User: The target is an archaeal protein containing a nucleotidyltransferase domain. Its site spans a helical surface rich in aromatic residues, a proline-containing turn and acidic strands.

Target sequence: MKSNWSLRNREGEVRKRKELKAIFAKHHVKLAYLFGSHARRTVSQFSDVDIAVLFEKKREKREIDRLRIELMNLLKAEALDLIPLNHAPPLLKYQVVREGIVLYGKKCASTFEVKALEEYFDFKPYEERFFEKMEERLQRGEYGK

Starting minibinder: DIEDEIINILKSFMDVAEEEAAESGLSFSIMYSLALSALKRAFKRVVSEENLSDEEYKKVSKYFKSAKNYILDLFYFYDDDDEDE

Structure prediction before any mutation:
């Protein structure tokens, strides 16, 4: 019961992919990724689906919520996180690029991925300094005295 | 309690992230990336140290995912709030 099981195409997944493309086009999505971490103890099926989308233009919350509901219905997901990439922190964009699978708009993917990597590497020195400070505080007993 | 420990750890990480943003004048994109990184580290620490049951892990994962989504929503809509000002 390994990764082969989650990545193998089924005819149902092919049909859903065609329907996904129609929904993304309807909502003016340029690029979409499926992503999400495996649970430390188990791999969740569709109940823990994370989808990241880059719209042609930044969308309001209602438009994002409408897309999320349509995707939940198509995928029969009990929980689906829809994360807009038009205004997202560098760490998230990097995670999506590294862990995700392109669902839609592959022609836009390489440009987005280059920019996401650039932003992440600009961010990384700040992350390193932050955790050096956090580790120093924890070692001096601020976490437990 | 595990929930209290999680809250204290998250609070400590968020306080450090807010201090860095205030002191350095960091852009919002960097500030919210630090917050997400802090949340990720706190989650890993709780999971590795607390020997959670499957039910506890599921509960902790849900809590951290909700906090993550809250941070992402704040960042995504912050610039729209600036346009209203």
């Amino acid at each position: 019961m390994k990764s082969n099981w989650s990545l193998r195409n089924r005819e149902g997944e092919v049909r859903k992919r065609k329907e996904l493309k129609a929904i993304f086009a309807k909502h003016h999505v340029k690029l979409a990724y499926l992503f999400g971490s495996h649970a430390r103890r188990t791999v969740s099926q569709f109940s823990d689906v994370d989808i990241a989308v880059l719209f042609e233009k930044k969308r309001e919350k209602r438009e994002i919520d409408r897309l999320r509901i349509e995707l939940m219905n198509l995928l029969k997901a009990e929980a689906l996180d829809l994360i807009p990439l038009n205004h997202a922190p560098p760490l998230l964009k990097y995670q999506v690029v590294r862990e995700g699978i392109v669902l839609y708009g592959k022609k836009c993917a390489s440009t987005f991925e280059v920019k996401a990597l650039e932003e992440y590497f600009d961010f990384k020195p700040y992350e390193e300094r932050f955790f050096e400070k956090m580790e120093e505080r924890l070692q001096r007993g601020e976490y437990g005295k | 309690d595990i929930e209290d420990e999680i809250i204290n750890i998250l609070k400590s990480f968020m306080d450090v992230a807010e201090e860095e943003a205030a002191e350095s004048g960091l852009s919002f994109s960097i500030m919210y990336s630090l917050a997400l990184s802090a949340l990720k580290r706190a989650f890993k620490r709780v999971v590795s140290e607390e020997n959670l049951s499957d039910e506890e892990y599921k509960k902790v994962s849900k809590y951290f995912k909700s906090a993550k989504n809250y941070i992402l929503d704040l960042f995504y809509f912050y610039d729209d709030d600036d346009e209203d000002e």

How do they fit together?

Reply: The binder's first two helices lie against the target's Phe123, Tyr126, Phe130 and Met134, while its third reaches the target's Asp50, Asp81 and Pro89. Every structure and outcome here is a computed prediction, with nothing measured in a lab.

User: The first round puts valine in place of Leu26 in a binder loop, valine in place of Ile30 in helix 2 and tyrosine in place of Phe77 in helix 3. Leu26 and Ile30 touch the target's Tyr126, and Phe77 its Lys61. What happens?

Reply: Predicted binding is about the same, so the starting design remains the current lead. Tyr77 adds a hydrogen bond to the target's Lys61 backbone and Val30 reaches its Phe123, but binder Ser33 loses its hydrogen bond to target Leu91. Gains and losses may cancel.

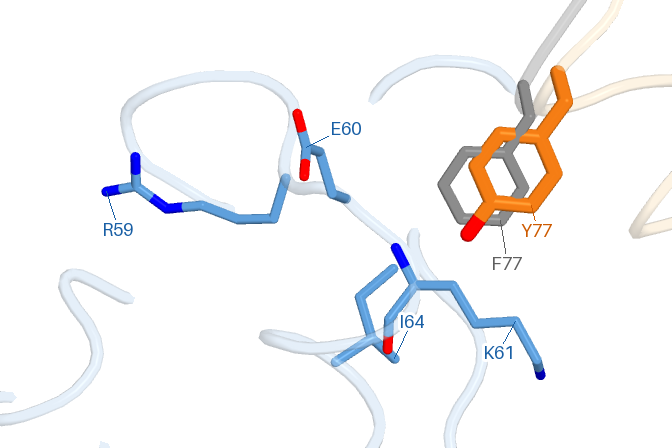
Tyrosine (orange) in place of Phe77 (gray), near target Glu60, Lys61 and Ile64 (blue). Only one of the repeated predictions is pictured each time, with dashes for its possible hydrogen bonds; the text follows the consensus of the predictions, so the two can differ.

User: What about arginine in place of Lys68, a helix 3 residue with no steady target contact?

Reply: That gives a better predicted binder, which becomes the current lead. Arg68 forms salt bridges with the target's Asp50 and Asp81, probably because its longer reach and broad guanidinium group suit neighboring carboxylates.

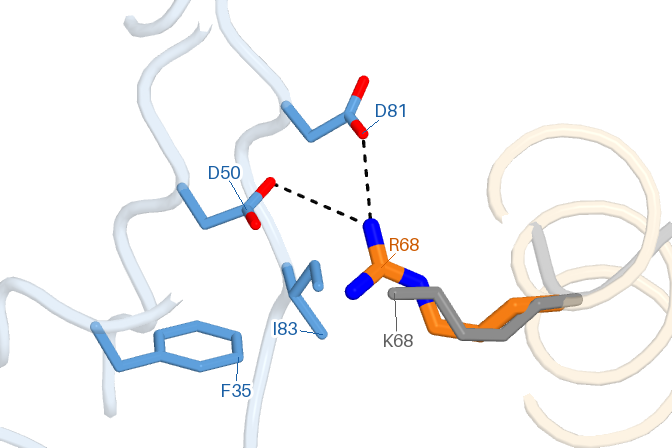
Arginine in place of Lys68, near target Asp50 and Asp81.

User: And phenylalanine in place of Tyr76? This helix 3 tyrosine rests against the target's Lys58, Ile64, Pro84 and His87, and hydrogen bonds to its Arg59 backbone.

Reply: The design is a much poorer predicted binder and is dropped. No reliable bound arrangement emerges. Only the hydroxyl is removed, which suggests that its hydrogen bond helps anchor this end of the helix.

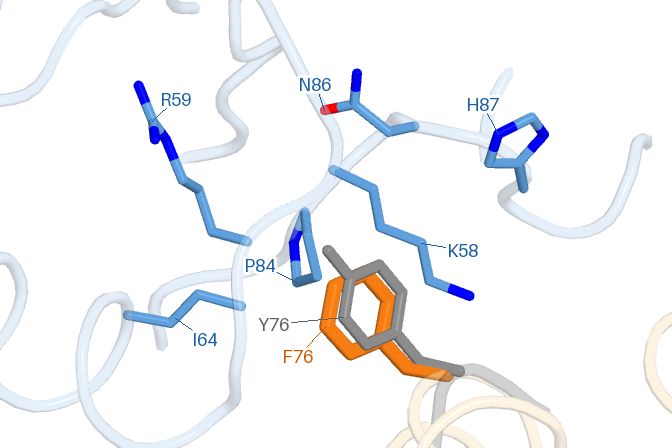
Phenylalanine in place of Tyr76, near target Arg59, Pro84 and His87.

User: In helix 1, Val16 touches the target's Phe130 and Met134. How does isoleucine in place of Val16 fare?

Reply: It is a comparable predicted binder, so valine stays. Ile16 only grazes the target's Arg137, and the extra carbon seems to add no useful packing.

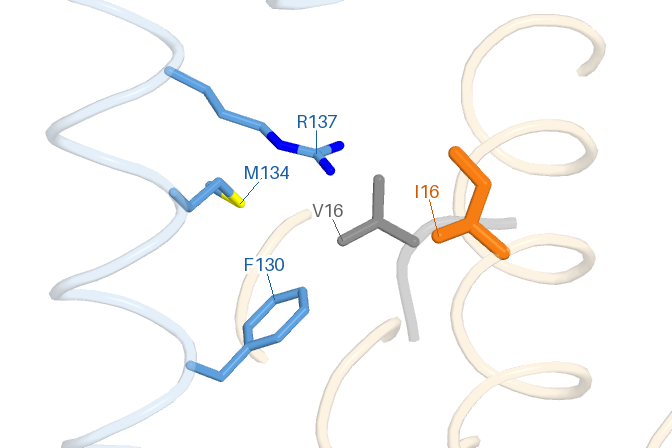
Isoleucine in place of Val16, near target Phe130, Met134 and Arg137.

User: Next come phenylalanine in place of Leu34, glutamate in place of Leu36 and alanine in place of Lys65. In helix 2, Leu34 meets the target's Phe123, Tyr126 and Phe130, and Leu36 its Pro89, Leu91 and Leu92. Lys65, in helix 3, pairs with its Asp50.

Reply: Together they make a far poorer predicted binder, which cannot be placed confidently and is set aside. Crowding, a charge against nonpolar residues or the lost salt bridge could each contribute.

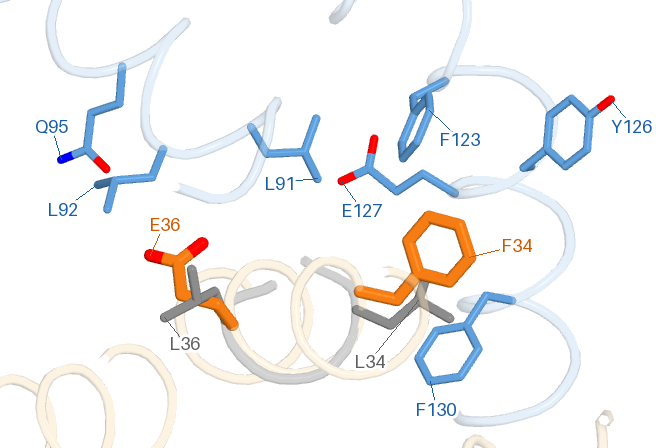
Phenylalanine in place of Leu34 and glutamate in place of Leu36, near target Leu91, Leu92 and Phe123.

User: What of valine in place of Ser33, glutamine in place of Ala38 and tyrosine in place of Phe75? In helix 2, Ser33 touches the target's Phe123 and Ala38 brushes its Phe131. Phe75, in helix 3, covers its His87, Ala88 and Pro89.

Reply: The current lead stands, as this is a much poorer predicted binder with no dependable placement. Every side chain grows, so crowding is plausible, but no single substitution can be blamed.

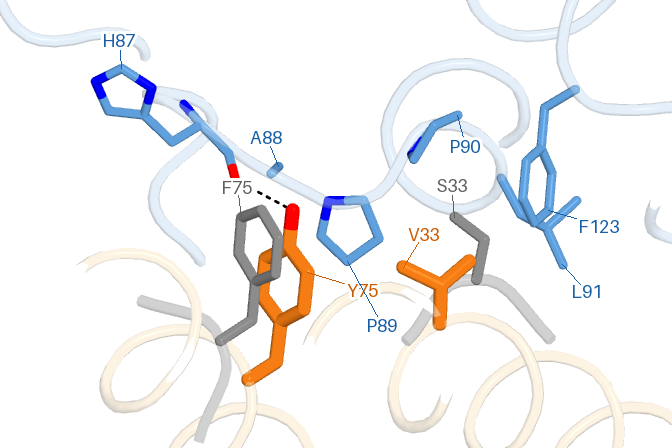
Tyrosine in place of Phe75 and valine in place of Ser33, near target His87, Pro89 and Phe123.

User: How about arginine in place of Lys65, which pairs with the target's Asp50?

Reply: Predicted binding is essentially unchanged, and lysine stays. Arg65 forms salt bridges with the target's Asp48, Asp50 and Asp81. Perhaps these add little because the binder's Arg68 already engages that patch.

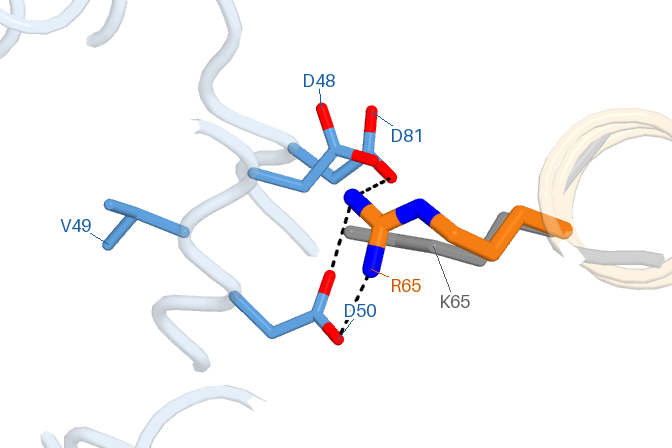
Arginine in place of Lys65, near target Asp48, Asp50 and Asp81.

User: Ser37, in helix 2, hydrogen bonds to the target's Glu127 and touches its Phe131. What does leucine in place of Ser37 do?

Reply: A better predicted binder results and takes over as the current lead. Leu37 nestles among the target's Leu91, Glu127, Phe130 and Phe131. Filling this largely nonpolar space likely outweighs the lost hydrogen bond.

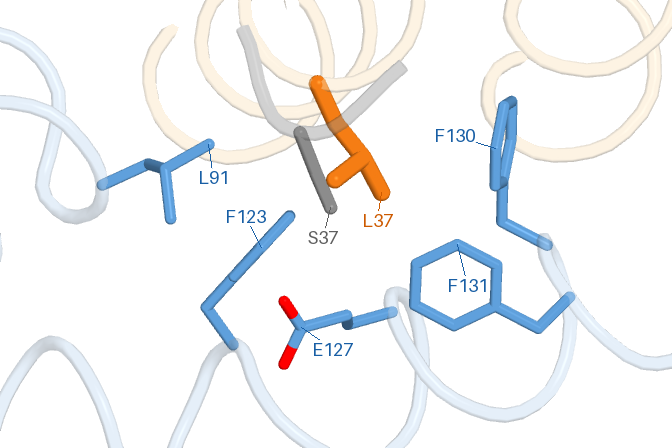
Leucine in place of Ser37, near target Leu91, Glu127, Phe130 and Phe131.

User: This round has valine in place of Ser12 in helix 1 and, in helix 2, phenylalanine in place of Ile30, serine in place of Arg41 and lysine in place of Arg45. Ser12 grazes the target's Met134, Ile30 touches its Tyr126, Arg41 meets its Phe131, and Arg45 hydrogen bonds to its Tyr143.

Reply: The combination is a better predicted binder, and all four carry forward. Phe30 spreads across the target's Pro90, Asp122, Phe123 and Tyr126. Val12 and Ser41 make only glancing contact, and Lys45 touches target Tyr143 without the hydrogen bond. The new ring may suit its aromatic neighbors, but its contribution is not isolated.

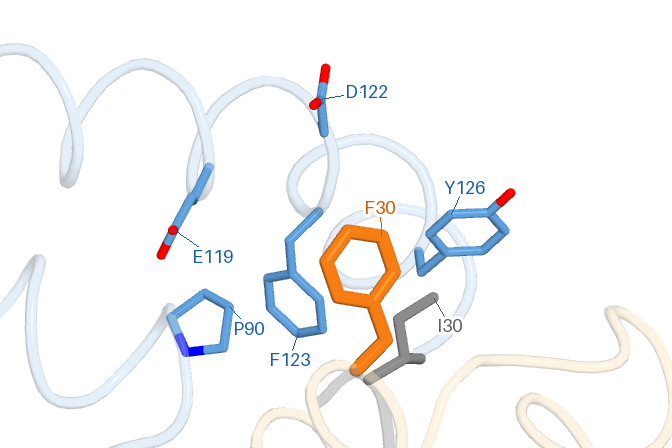
Phenylalanine in place of Ile30, near target Pro90, Phe123 and Tyr126.

User: Now take valine in place of Glu20, phenylalanine in place of Lys45 and arginine in place of Lys65. Glu20, in helix 1, forms salt bridges with the target's Arg129 and Lys133. Lys45 touches its Tyr143, and Lys65 now pairs with its Asp48, Asp50 and Asp81.

Reply: This becomes the current lead, being a better predicted binder. Val20 lies against the target's Tyr126, Arg129, Phe130 and Lys133, while binder Glu19 picks up the salt bridge to Lys133. Phe45 stays on target Tyr143, and Arg65 on the acidic patch. Since Arg65 alone made little difference earlier, nonpolar packing is the likelier explanation.

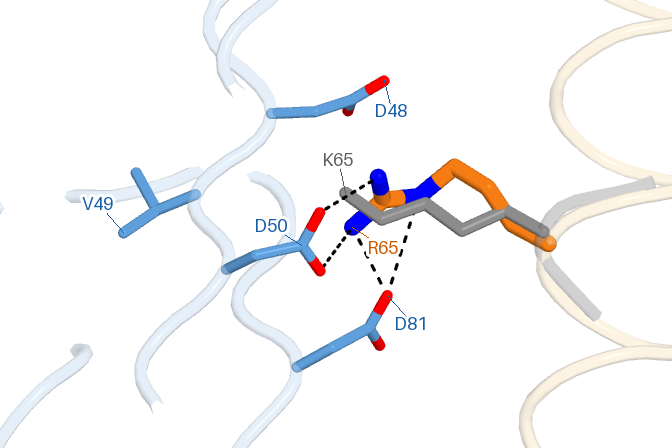
Arginine in place of Lys65, beside target Asp48, Asp50 and Asp81.

User: What about serine in place of Asp15, arginine in place of Ala38, lysine in place of Leu52 and lysine in place of Arg68? Asp15, in helix 1, skims the target's Arg137, and Ala38 now touches its Phe130. The backbone of loop residue Leu52 hydrogen bonds to the target's Arg41, and Arg68 pairs with its Asp50 and Asp81.

Reply: That design is a far poorer predicted binder and is discarded, with no trustworthy complex to inspect. It undoes the helpful Arg68 substitution and puts a bulky charge near target Phe130, either of which might hurt.

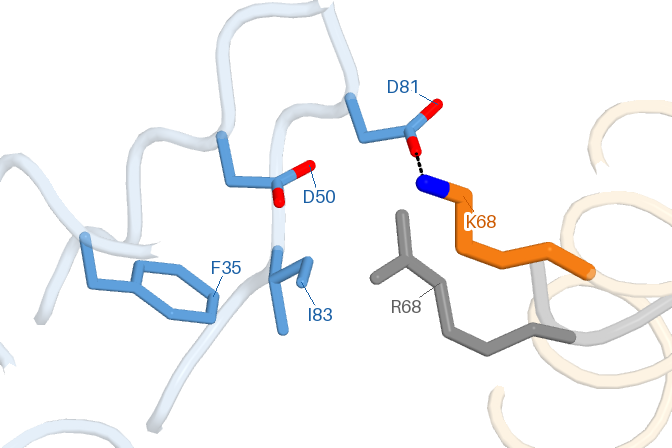
Lysine in place of Arg68, near target Asp50 and Asp81.

User: Binder Val16 now contacts the target's Phe130, Lys133, Met134 and Arg137. How does isoleucine in place of Val16 do in this setting?

Reply: It is neither a better nor a poorer predicted binder, so valine remains. Ile16 touches the same residues, suggesting that either branched side chain suffices.

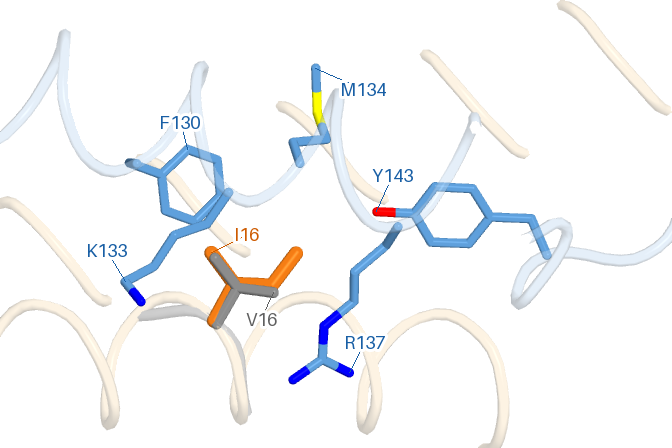
Isoleucine in place of Val16, near target Phe130, Lys133 and Met134.

User: Consider leucine in place of Val20, leucine in place of Phe30, glycine in place of Ser33 and isoleucine in place of Asp54. Val20 and Phe30 both touch the target's Tyr126, Ser33 hydrogen bonds to its Leu91 backbone, and Asp54, in helix 3, brushes its Phe46.

Reply: These yield a much poorer predicted binder, and none is kept. Leu20 retains valine's partners, but Leu30 loses the target's Pro90 and Asp122, Gly33 loses the hydrogen bond, and Ile54 has no lasting contact. Helix 2 probably sits less securely, especially as glycine tends to destabilize helices.

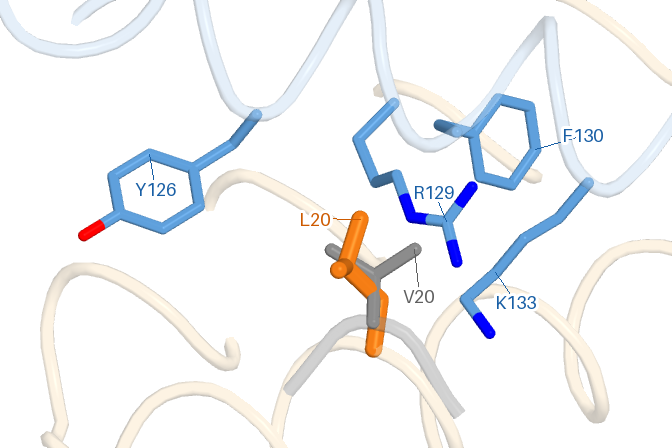
Leucine in place of Val20, near target Tyr126, Arg129, Phe130 and Lys133.

User: And methionine in place of Glu19, phenylalanine in place of Leu26, glutamine in place of Ser29 and asparagine in place of Ala38? Glu19, in helix 1, pairs with the target's Lys133 and Arg137. The others touch its Tyr126, Pro90 and Phe130, respectively.

Reply: The result is a far poorer predicted binder, leaving the current lead unchanged. Its position on the target is uncertain. Methionine cannot form salt bridges, and the other, larger side chains may not fit.

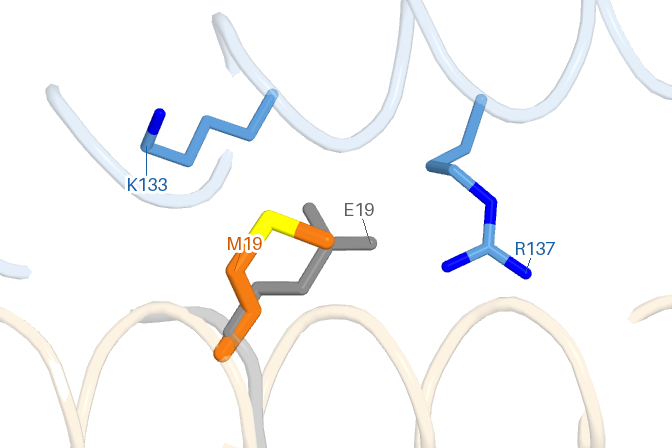
Methionine in place of Glu19, near target Lys133 and Arg137.

User: Next are glutamine in place of Val20, valine in place of Ser33 and methionine in place of the binder's Lys58. Val20 sits by the target's Tyr126 and Phe130, Ser33 bonds to its Leu91 backbone, and Lys58, in helix 3, touches its Phe46.

Reply: This much poorer predicted binder is not retained. Gln20 hydrogen bonds to the backbone of target Tyr126 and Phe130, and Met58 still touches target Phe46. Val33 meets the target's Pro89, Pro90 and Phe123 but lacks serine's hydrogen bond. That loss, or a polar group among aromatic rings, could be responsible.

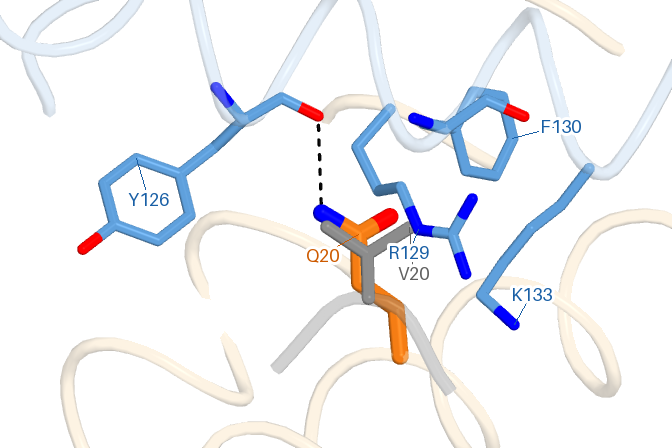
Glutamine in place of Val20, near target Tyr126 and Phe130.

User: Binder Leu34 rests against the target's Phe123 and Tyr126. What happens with glutamine in place of Leu34?

Reply: This alone makes a far poorer predicted binder, so leucine stays. No convincing complex forms, probably because a polar amide suits that aromatic surface badly.

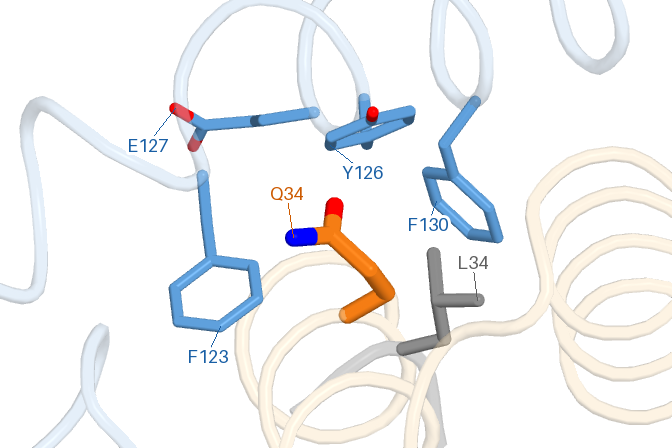
Glutamine in place of Leu34, near target Phe123 and Tyr126.

User: And glutamate in place of Leu34, facing the same rings?

Reply: It too is a much poorer predicted binder, lacks a reliable placement and is dropped. Burying a charge is likely costly, and the target's nearby Glu127 may repel it.

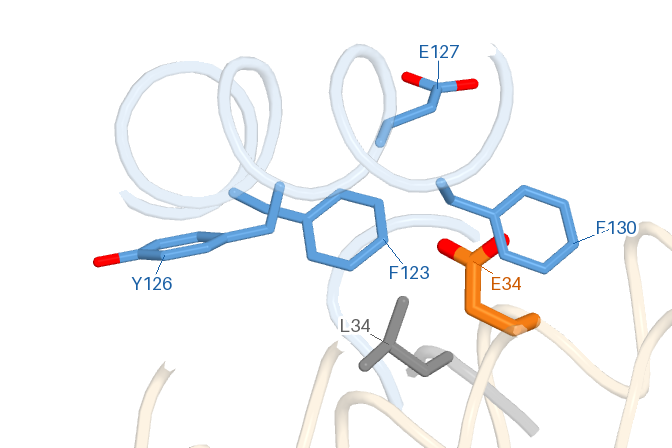
Glutamate in place of Leu34, near target Phe123, Tyr126 and Glu127.

User: What about proline in place of Asn8, a helix 1 residue without steady target contact?

Reply: Predicted binding hardly moves, and the current lead stays. Pro8 makes no lasting contact either. Proline usually disrupts helices, and the contacts do not explain why it is tolerated here.

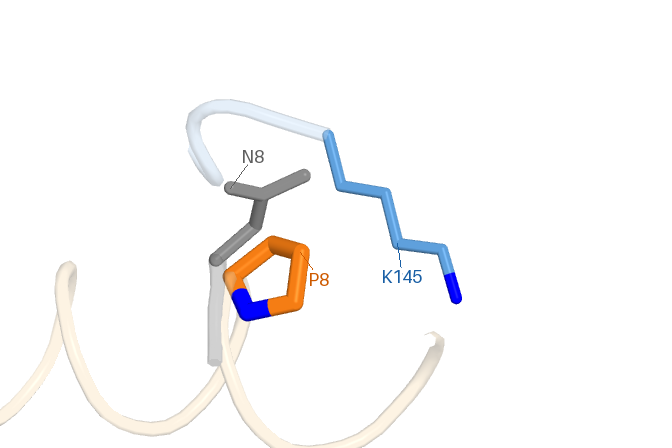
Proline in place of Asn8, with target Lys145.

User: Which design is best overall?

Reply: The one from the tenth round, a far better predicted binder than the start, with a confidently modelled interface. It carries Val12, Val20, Phe30, Leu37, Ser41, Phe45, Arg65 and Arg68.

Its sequence: DIEDEIINILKVFMDVAEEVAAESGLSFSFMYSLALLALKSAFKFVVSEENLSDEEYKKVSKYFRSARNYILDLFYFYDDDDEDE

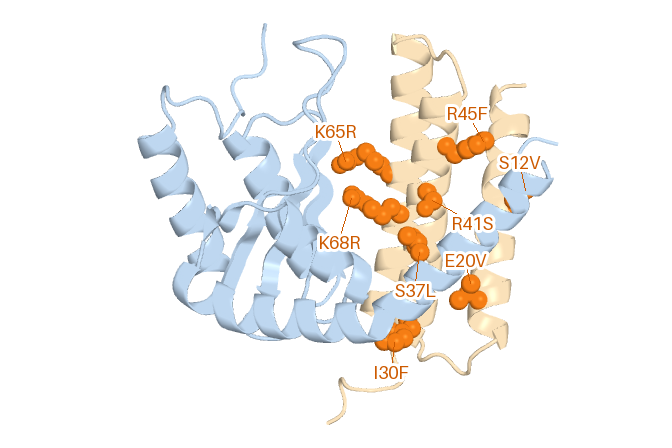
The final complex, with the target pale blue, the binder pale orange and side chains that differ from the start as orange spheres.

User: What does this target want from a binder?

Reply: The predictions favor nonpolar side chains over the target's Phe123, Tyr126, Phe130 and Phe131. The clearest evidence is for leucine at binder positions 34 and 37. Val20 and Phe30 fit the pattern but arrive with other substitutions, and position 16 accepts valine or isoleucine.

On helix 3, they favor Arg68 facing the target's Asp50 and Asp81, either lysine or arginine at position 65, and Tyr76 with its hydroxyl intact.

They disfavor glutamine or glutamate at binder position 34 and phenylalanine at 76. Keeping the binder's small Ser33 and Ala38 also looks prudent: every design that changes either is a much poorer predicted binder, although other substitutions always accompany them.